# Nanobody edits at the surface of UPF0235 protein CEE42_14275

The target was UPF0235 protein CEE42_14275 from Candidatus Lokiarchaeota, used as a 101-residue sequence that may represent one domain. All structures and outcomes described here were computed, and no affinity was measured.

Target sequence: MDFIKIKSNNLYLLGIRVKTNSKKREILRCSETDYNLTILLRSKPIQNKANRELLNLIKKKLKVSSDQVQIIAGLKKADKILQVSFSENIVESDIINRIFN

Starting nanobody sequence: QVQLQESGGGLVQAGGSLRLSCAASGNTISNYDVGWYRQAPGKEREFVAGIFAGVTFYADSVKGRFTISRDNAKNTVYLQMNSLKPEDTAVYYCAAERPGSDEDYWGQGTQVTVSS

Here is the predicted structure of the unmutated complex.
Amino acid sequence: MDFIKIKSNNLYLLGIRVKTNSKKREILRCSETDYNLTILLRSKPIQNKANRELLNLIKKKLKVSSDQVQIIAGLKKADKILQVSFSENIVESDIINRIFN
Amino acid sequence: QVQLQESGGGLVQAGGSLRLSCAASGNTISNYDVGWYRQAPGKEREFVAGIFAGVTFYADSVKGRFTISRDNAKNTVYLQMNSLKPEDTAVYYCAAERPGSDEDYWGQGTQVTVSS
């Protein structure tokens, strides 16, 4: 999955495209070659609210705490980079399983 | 503060190549996350490629065809565009932001036109 990049030991970057004002919150299925994970959010395009909704969704999916996930790029853009640190050894397949299952 | 100037755009036939440059002044480009964005007529600006936290990312539509790189000695970020298609026609912008900041700095843009 090309939207997941390892930065260093247990530190990953996620390429995410956000669409706000959606009828439901949804993580869209992607192919192995997709660069972005597209996520539909219910929040209005008021960036603070959409960013908060995104971080809460990813935090819950990946089962990490708030201080383990942050937006490091694209705070005001639909295309965002999230950084996630894990306190345990985790590989890309674990991340994929948590996001989609 | 950093100032960005794009260059290298132009008219090219489909299948051709261009190399865009984003020259930085007023600060060292390696202190920033840098991305390329594009905006076609009547469309929203979209992400193309970027170097964030030292890791490269590409939009799905350009992966395998475009390559982003950085030359710190020249204080410049490049976008090598190969196998160009008419749908790549757009104004290309580089943008720099400090990690975790909501302040970003944009160049003026360079036009890329790909004829069929």

The site comprised strand residues, including target Lys5 to Lys7, Leu13 to Gly15, Gln70 to Ala73 and Ile81, together with loops around Tyr35 and from Gly74 to Lys77. Numbering is sequential along each chain and follows no antibody scheme. Each variant was compared with the parent sequence, the best design up to that point.

## D33V

The first edit replaced Asp33 in the binder's CDR1 with valine. The starting nanobody had no reliable pose, so no contacts could be assigned to the aspartate. Predicted affinity rose sharply, and the variant became the parent sequence. Val33 packed against target Ala73, where a small nonpolar group probably avoided the cost of burying a charge.

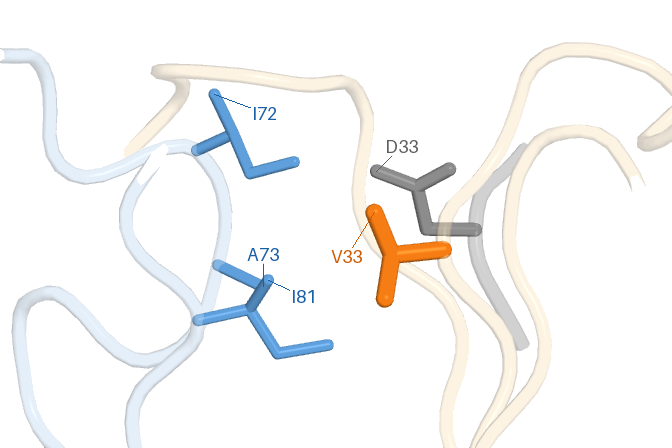
D33V is shown near target Ile72, Ala73 and Ile81, with the old side chain in gray, the new one in orange and target residues in blue. Here and below, any dashes link polar atoms that lie close in one sampled model; only those that persist from model to model count as bonds in the text.

## E97N

Glu97 in CDR3 rested on target Ala73, hydrogen-bonded to the Gly74 backbone and formed a salt bridge with Lys77. With asparagine in its place, predicted affinity fell. Asn97 only grazed target Ile72 and Ala73, and binder Asp60 and Asp102 also lost contacts. The shorter, neutral side chain apparently lacked the reach and charge to hold this loop.

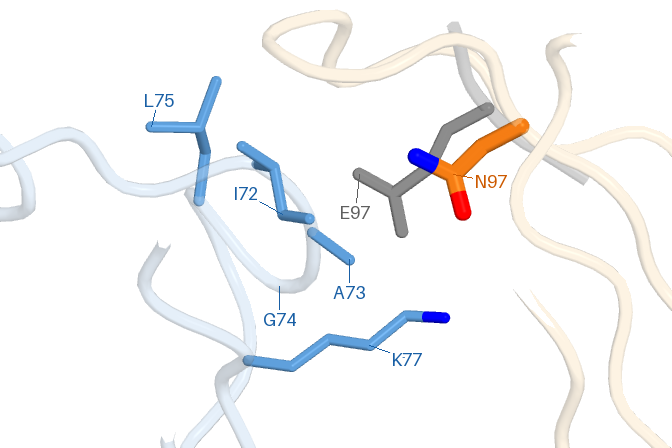
E97N is shown with target Ile72, Ala73, Gly74, Leu75 and Lys77.

## G100L

Gly100 in CDR3, whose backbone hydrogen-bonded to that of target Ile72, was changed to leucine. The variant was predicted to bind much worse. Leu100 lay against target Gln70, but the backbone bond disappeared, as did the packing of binder Asp102 on target Leu75. Accommodating leucine may have displaced the loop.

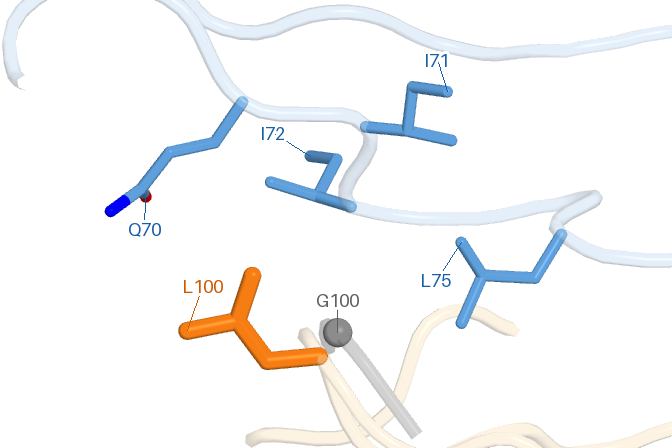
G100L is shown with target Gln70, Ile71, Ile72 and Leu75.

## A53E and V55F

Two CDR2 residues changed together: Ala53, which scarcely reached target Lys7, and Val55, which packed on Lys5 and Leu13. Predicted affinity rose, and both edits entered the parent sequence. Glu53 formed a salt bridge with Lys7, while Phe55 extended the packing to Ile6 and Lys7. This plausibly suited lysine's two parts, a charged tip and a hydrocarbon stem, although the variant could not apportion the gain.

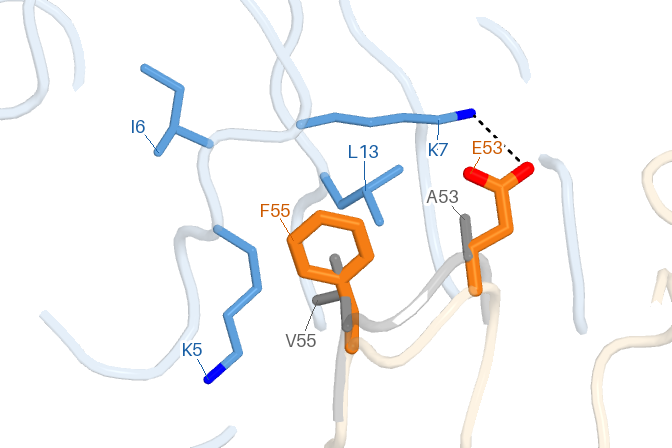
A53E and V55F are shown with target Lys5, Ile6, Lys7 and Leu13.

## F55W and G100M

Binder Phe55, covering target Lys5 to Lys7 and Leu13, became tryptophan, while Gly100, bonded to the Ile72 backbone, became methionine. The pair lowered predicted affinity. Trp55 reached the same residues as phenylalanine, and Met100 kept the backbone bond while adding packing on Gln70 and Ile72. These contacts did not explain the decline.

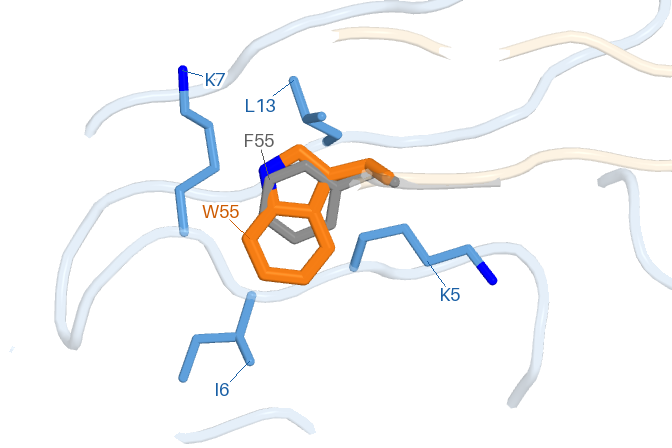
F55W is shown with target Lys5, Ile6, Lys7 and Leu13.

## E53L and G100F

Leucine replaced binder Glu53, the partner of target Lys7, and phenylalanine replaced Gly100, which paired with the Ile72 backbone. Predicted affinity dropped steeply, and no dependable pose remained. Removing the charge, crowding CDR3 with a ring, or both could have been responsible.

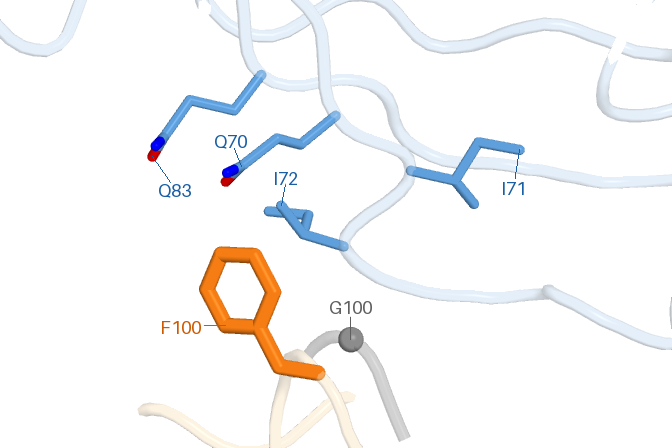
G100F is shown with target Gln70, Ile71, Ile72 and Gln83.

## F55V

This edit returned binder Phe55, which spanned target Lys5 to Lys7 and Leu13, to valine while retaining Glu53. The variant was predicted to bind worse. Val55 reached only Lys5 and Leu13, and neighboring Thr56 lost its backbone hydrogen bond to Lys5. As a single edit, it showed that phenylalanine contributed in its own right, probably by covering more of the strand.

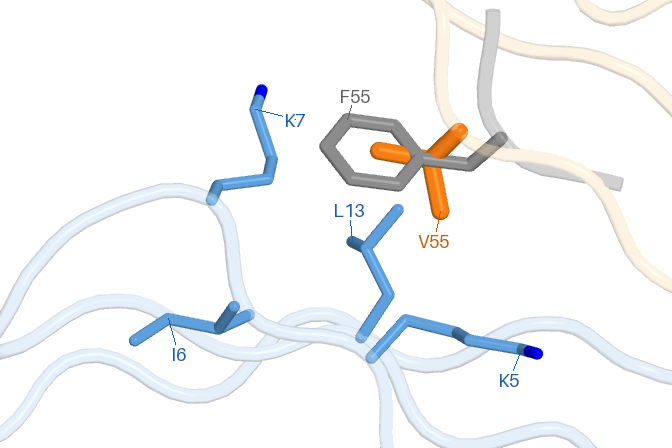
F55V is shown with target Lys5, Ile6, Lys7 and Leu13.

## F57R and P99L

Phe57 in CDR2 packed on target Lys5, Leu13, Gly15 and Ile81, whereas Pro99 in CDR3 only brushed Ile72. Their replacement by arginine and leucine caused a large fall in predicted affinity. The pose shifted: Arg57 lay against target Asp79, Leu99 met Ile72, and binder Phe55 moved onto Gly15 and Ile81. That movement suggested the vacated patch preferred a nonpolar ring, though losing proline may also have mattered.

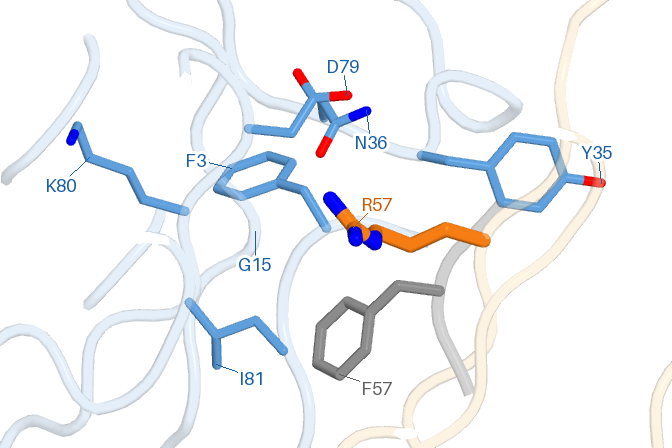
F57R is shown with target Phe3, Gly15, Tyr35, Asn36, Asp79, Lys80 and Ile81.

## Y58N and G100R

Binder Tyr58, which packed on target Tyr35 and made a backbone hydrogen bond to Asn36, became asparagine. Gly100, bonded to the Ile72 backbone, became arginine. This variant was predicted to bind better, and both edits were carried forward. Asn58 retained only the Tyr35 contact. Arg100 preserved the backbone bond, packed on Gln70 and Ile72, and hydrogen-bonded to Gln70. Its flexible stem and polar tip offered a plausible explanation, but neither edit was tested alone.

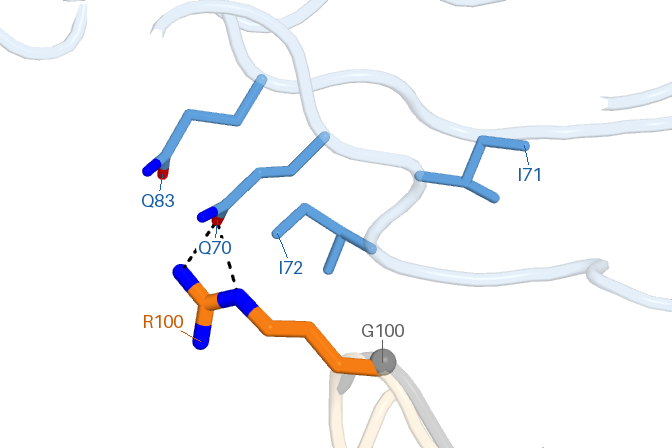
G100R is shown with target Gln70, Ile71, Ile72 and Gln83.

## F55K and T56D

Lysine replaced binder Phe55 over target Lys5 to Lys7 and Leu13, and aspartate replaced Thr56, which had a backbone hydrogen bond to Lys5. Predicted affinity fell. Asp56 kept that bond, and Lys55 bonded to the Ile6 backbone but packed only on Lys5 and Leu13. Reduced coverage and a positive charge near two target lysines were possible causes.

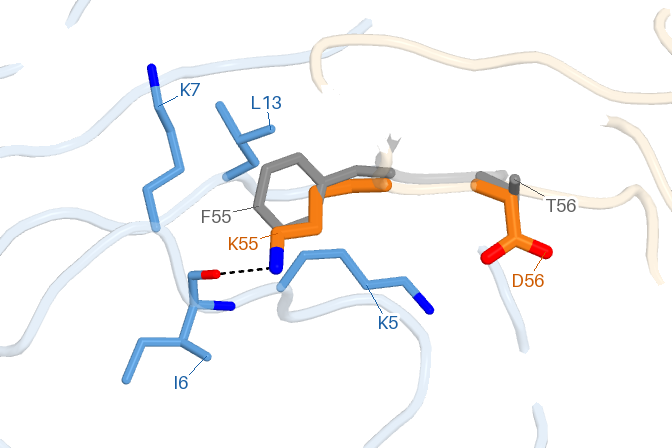
F55K and T56D are shown with target Lys5, Ile6, Lys7 and Leu13.

## P99Y and R100I

In CDR3, Pro99, at the margin of target Ile72, became tyrosine, and Arg100, which engaged Gln70 and Ile72, became isoleucine. The result was predicted to bind far worse. Tyr99 hydrogen-bonded to Gln70 and packed on Ile71 and Ile72, but Ile100 made no stable contact, and binder Asp102 left target Leu75. The tyrosine's gains apparently could not offset the disruption along the loop.

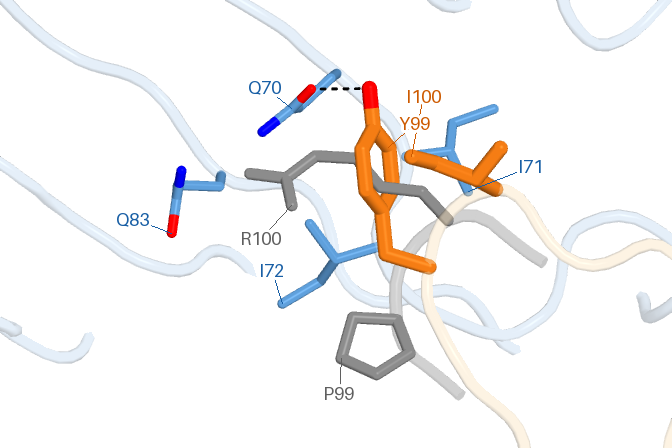
P99Y and R100I are shown with target Gln70, Ile71, Ile72 and Gln83.

## F57Y and R100H

Binder Phe57, seated on target Lys5, Leu13, Gly15 and Ile81, became tyrosine, while histidine replaced Arg100 beside Gln70 and Ile72. Predicted affinity fell markedly. Tyr57 lost Leu13, and His100 kept its packing and backbone bond but not the hydrogen bond to Gln70. Binder Asp60 and Asp102 also lost contacts. The added hydroxyl may have suited the nonpolar patch poorly, or histidine may have been too short.

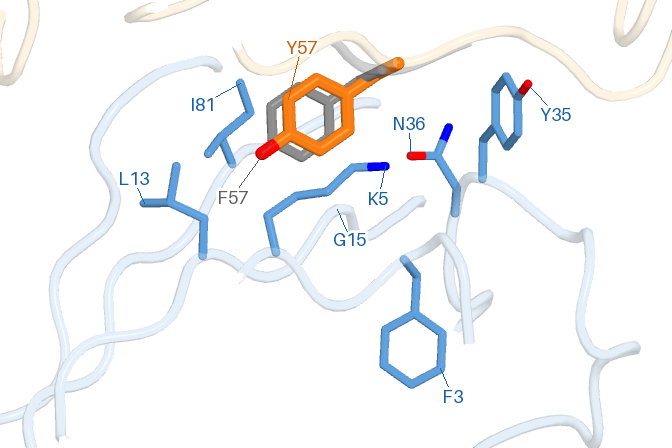
F57Y is shown with target Phe3, Lys5, Leu13, Gly15, Tyr35, Asn36 and Ile81.

## F57I and N58S

Isoleucine replaced binder Phe57 on the patch around target Leu13 and Ile81, and serine replaced Asn58 against Tyr35. A large loss of predicted affinity followed, leaving no trustworthy pose. A branched side chain may have been unable to substitute for the flat ring, although serine's role remained unresolved.

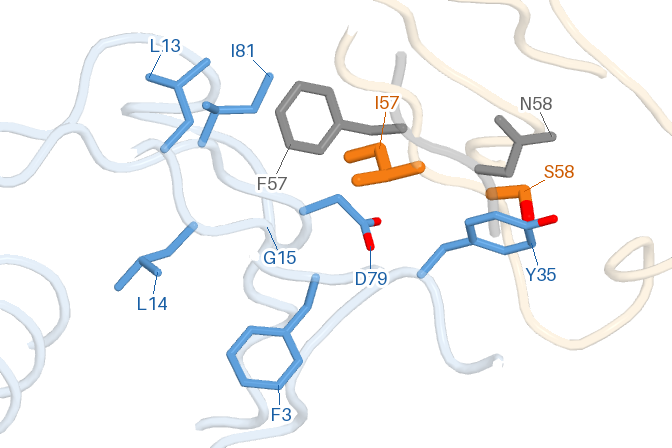
F57I and N58S are shown with target Phe3, Leu13, Leu14, Gly15, Tyr35, Asp79 and Ile81.

## P99R and S101T

Binder Pro99 and Ser101, in faint contact with target Ile72 and Leu75 respectively, became arginine and threonine. The variant was predicted to bind worse. Both new residues stayed peripheral, with Arg99 also grazing Gln83, while binder Asp102 lost its packing on Leu75. An altered loop shape was one possible explanation.

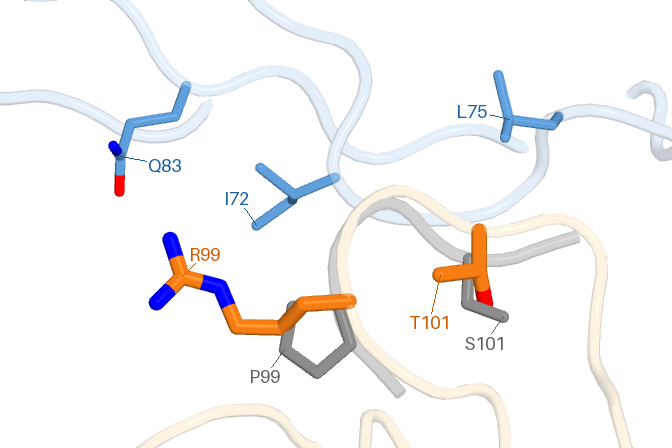
P99R and S101T are shown with target Ile72, Leu75 and Gln83.

## F55I and R100L

Binder Phe55, lying across target Lys5 to Lys7 and Leu13, became isoleucine, and Arg100, bonded to Gln70 and Ile72, became leucine. Predicted affinity declined sharply. Ile55 missed Ile6, and Leu100 kept its packing but neither hydrogen bond. Binder Phe52 also lost target Leu13, and Thr56 its bond to Lys5, suggesting that both loops had loosened.

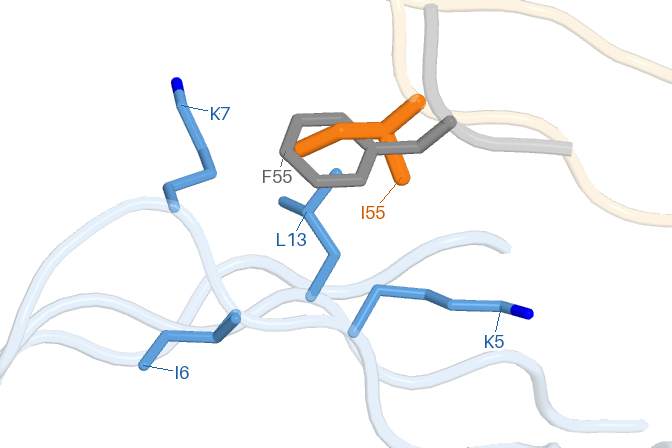
F55I is shown with target Lys5, Ile6, Lys7 and Leu13.

## F55I and N58Y

Isoleucine again replaced binder Phe55 on the target's Lys5 to Lys7 strand, now with Asn58, beside Tyr35, restored to tyrosine. Predicted affinity fell. Tyr58 still packed on Tyr35, while Ile55 again missed Ile6 and binder Phe52 again lost Leu13. The repeated losses suggested that isoleucine filled the space less well than phenylalanine, without excluding a cost from tyrosine.

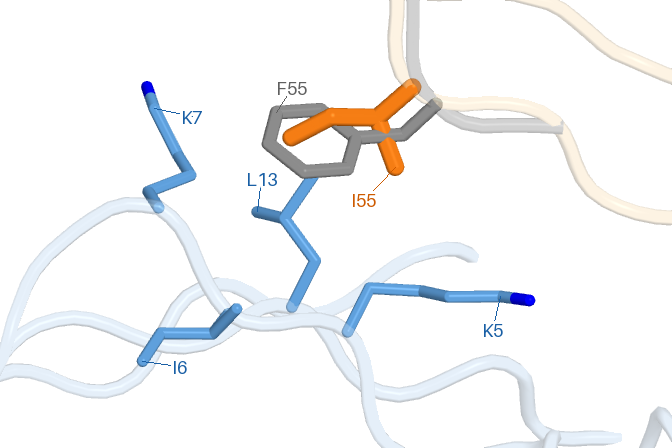
F55I is shown beside target Lys5, Ile6, Lys7 and Leu13.

## F55V and E97L

Valine replaced binder Phe55 over target Lys5 to Lys7 and Leu13, and leucine replaced Glu97, which held Ala73, Gly74 and Lys77. The variant was predicted to bind much worse and had no reliable pose. Single edits at each position had already lowered predicted affinity, so weakening both probably removed too much support.

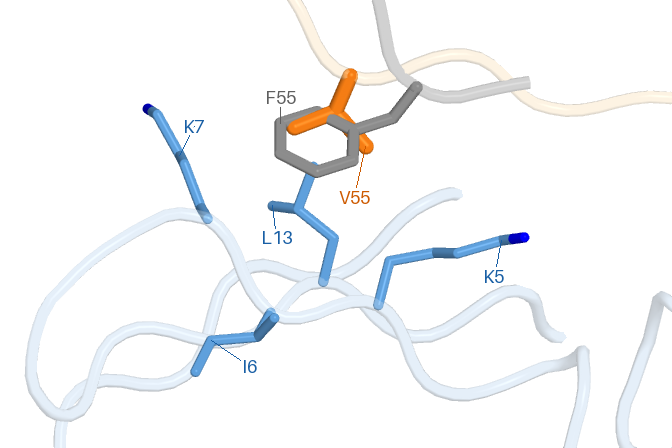
F55V is shown beside target Lys5, Ile6, Lys7 and Leu13.

## What the predictions favored

The best design carried D33V, A53E, V55F, Y58N and G100R. It had a confidently modelled interface and was predicted to bind far better than the starting nanobody.

Final sequence: QVQLQESGGGLVQAGGSLRLSCAASGNTISNYVVGWYRQAPGKEREFVAGIFEGFTFNADSVKGRFTISRDNAKNTVYLQMNSLKPEDTAVYYCAAERPRSDEDYWGQGTQVTVSS

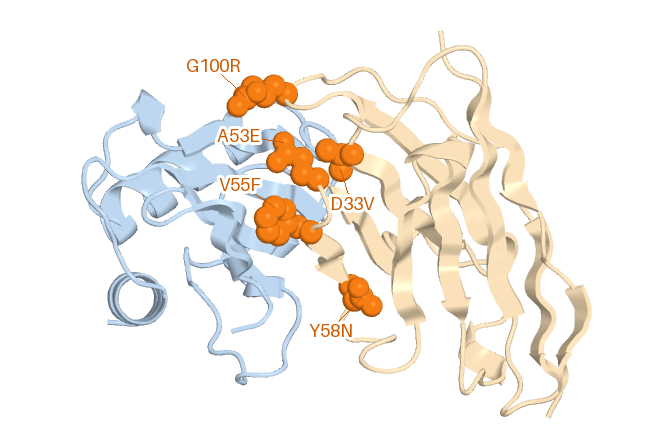
The whole complex is shown with the target in pale blue, the binder in pale orange and the side chains that differ from the start as orange spheres.

Single edits gave the clearest evidence. The predictions favored a small nonpolar residue at binder position 33 against target Ala73, phenylalanine at 55 across Lys5 to Lys7 and Leu13, and glutamate at 97 to reach Gly74 and Lys77. Target Lys77 was also held by binder Asp104, Tyr37 and Trp106.

Paired edits gave less certain support for glutamate at binder position 53 opposite target Lys7, phenylalanine at 57 on Leu13, Gly15 and Ile81, and arginine at 100, bonding to both Gln70 and the Ile72 backbone. Asn58 accompanied the arginine without a demonstrated benefit of its own.

The predictions disfavored aspartate at binder position 33, smaller aliphatic residues at 55, loss of the acid at 97 and leucine at 100. Every variant that replaced Phe57 or Pro99, or put another hydrophobic side chain at 100, also had lower predicted affinity, though each carried a second edit. Overall, the modelled target favored phenylalanine rings on its nonpolar strand surface, acids beside Lys7 and Lys77, and an intact backbone hydrogen bond at Ile72.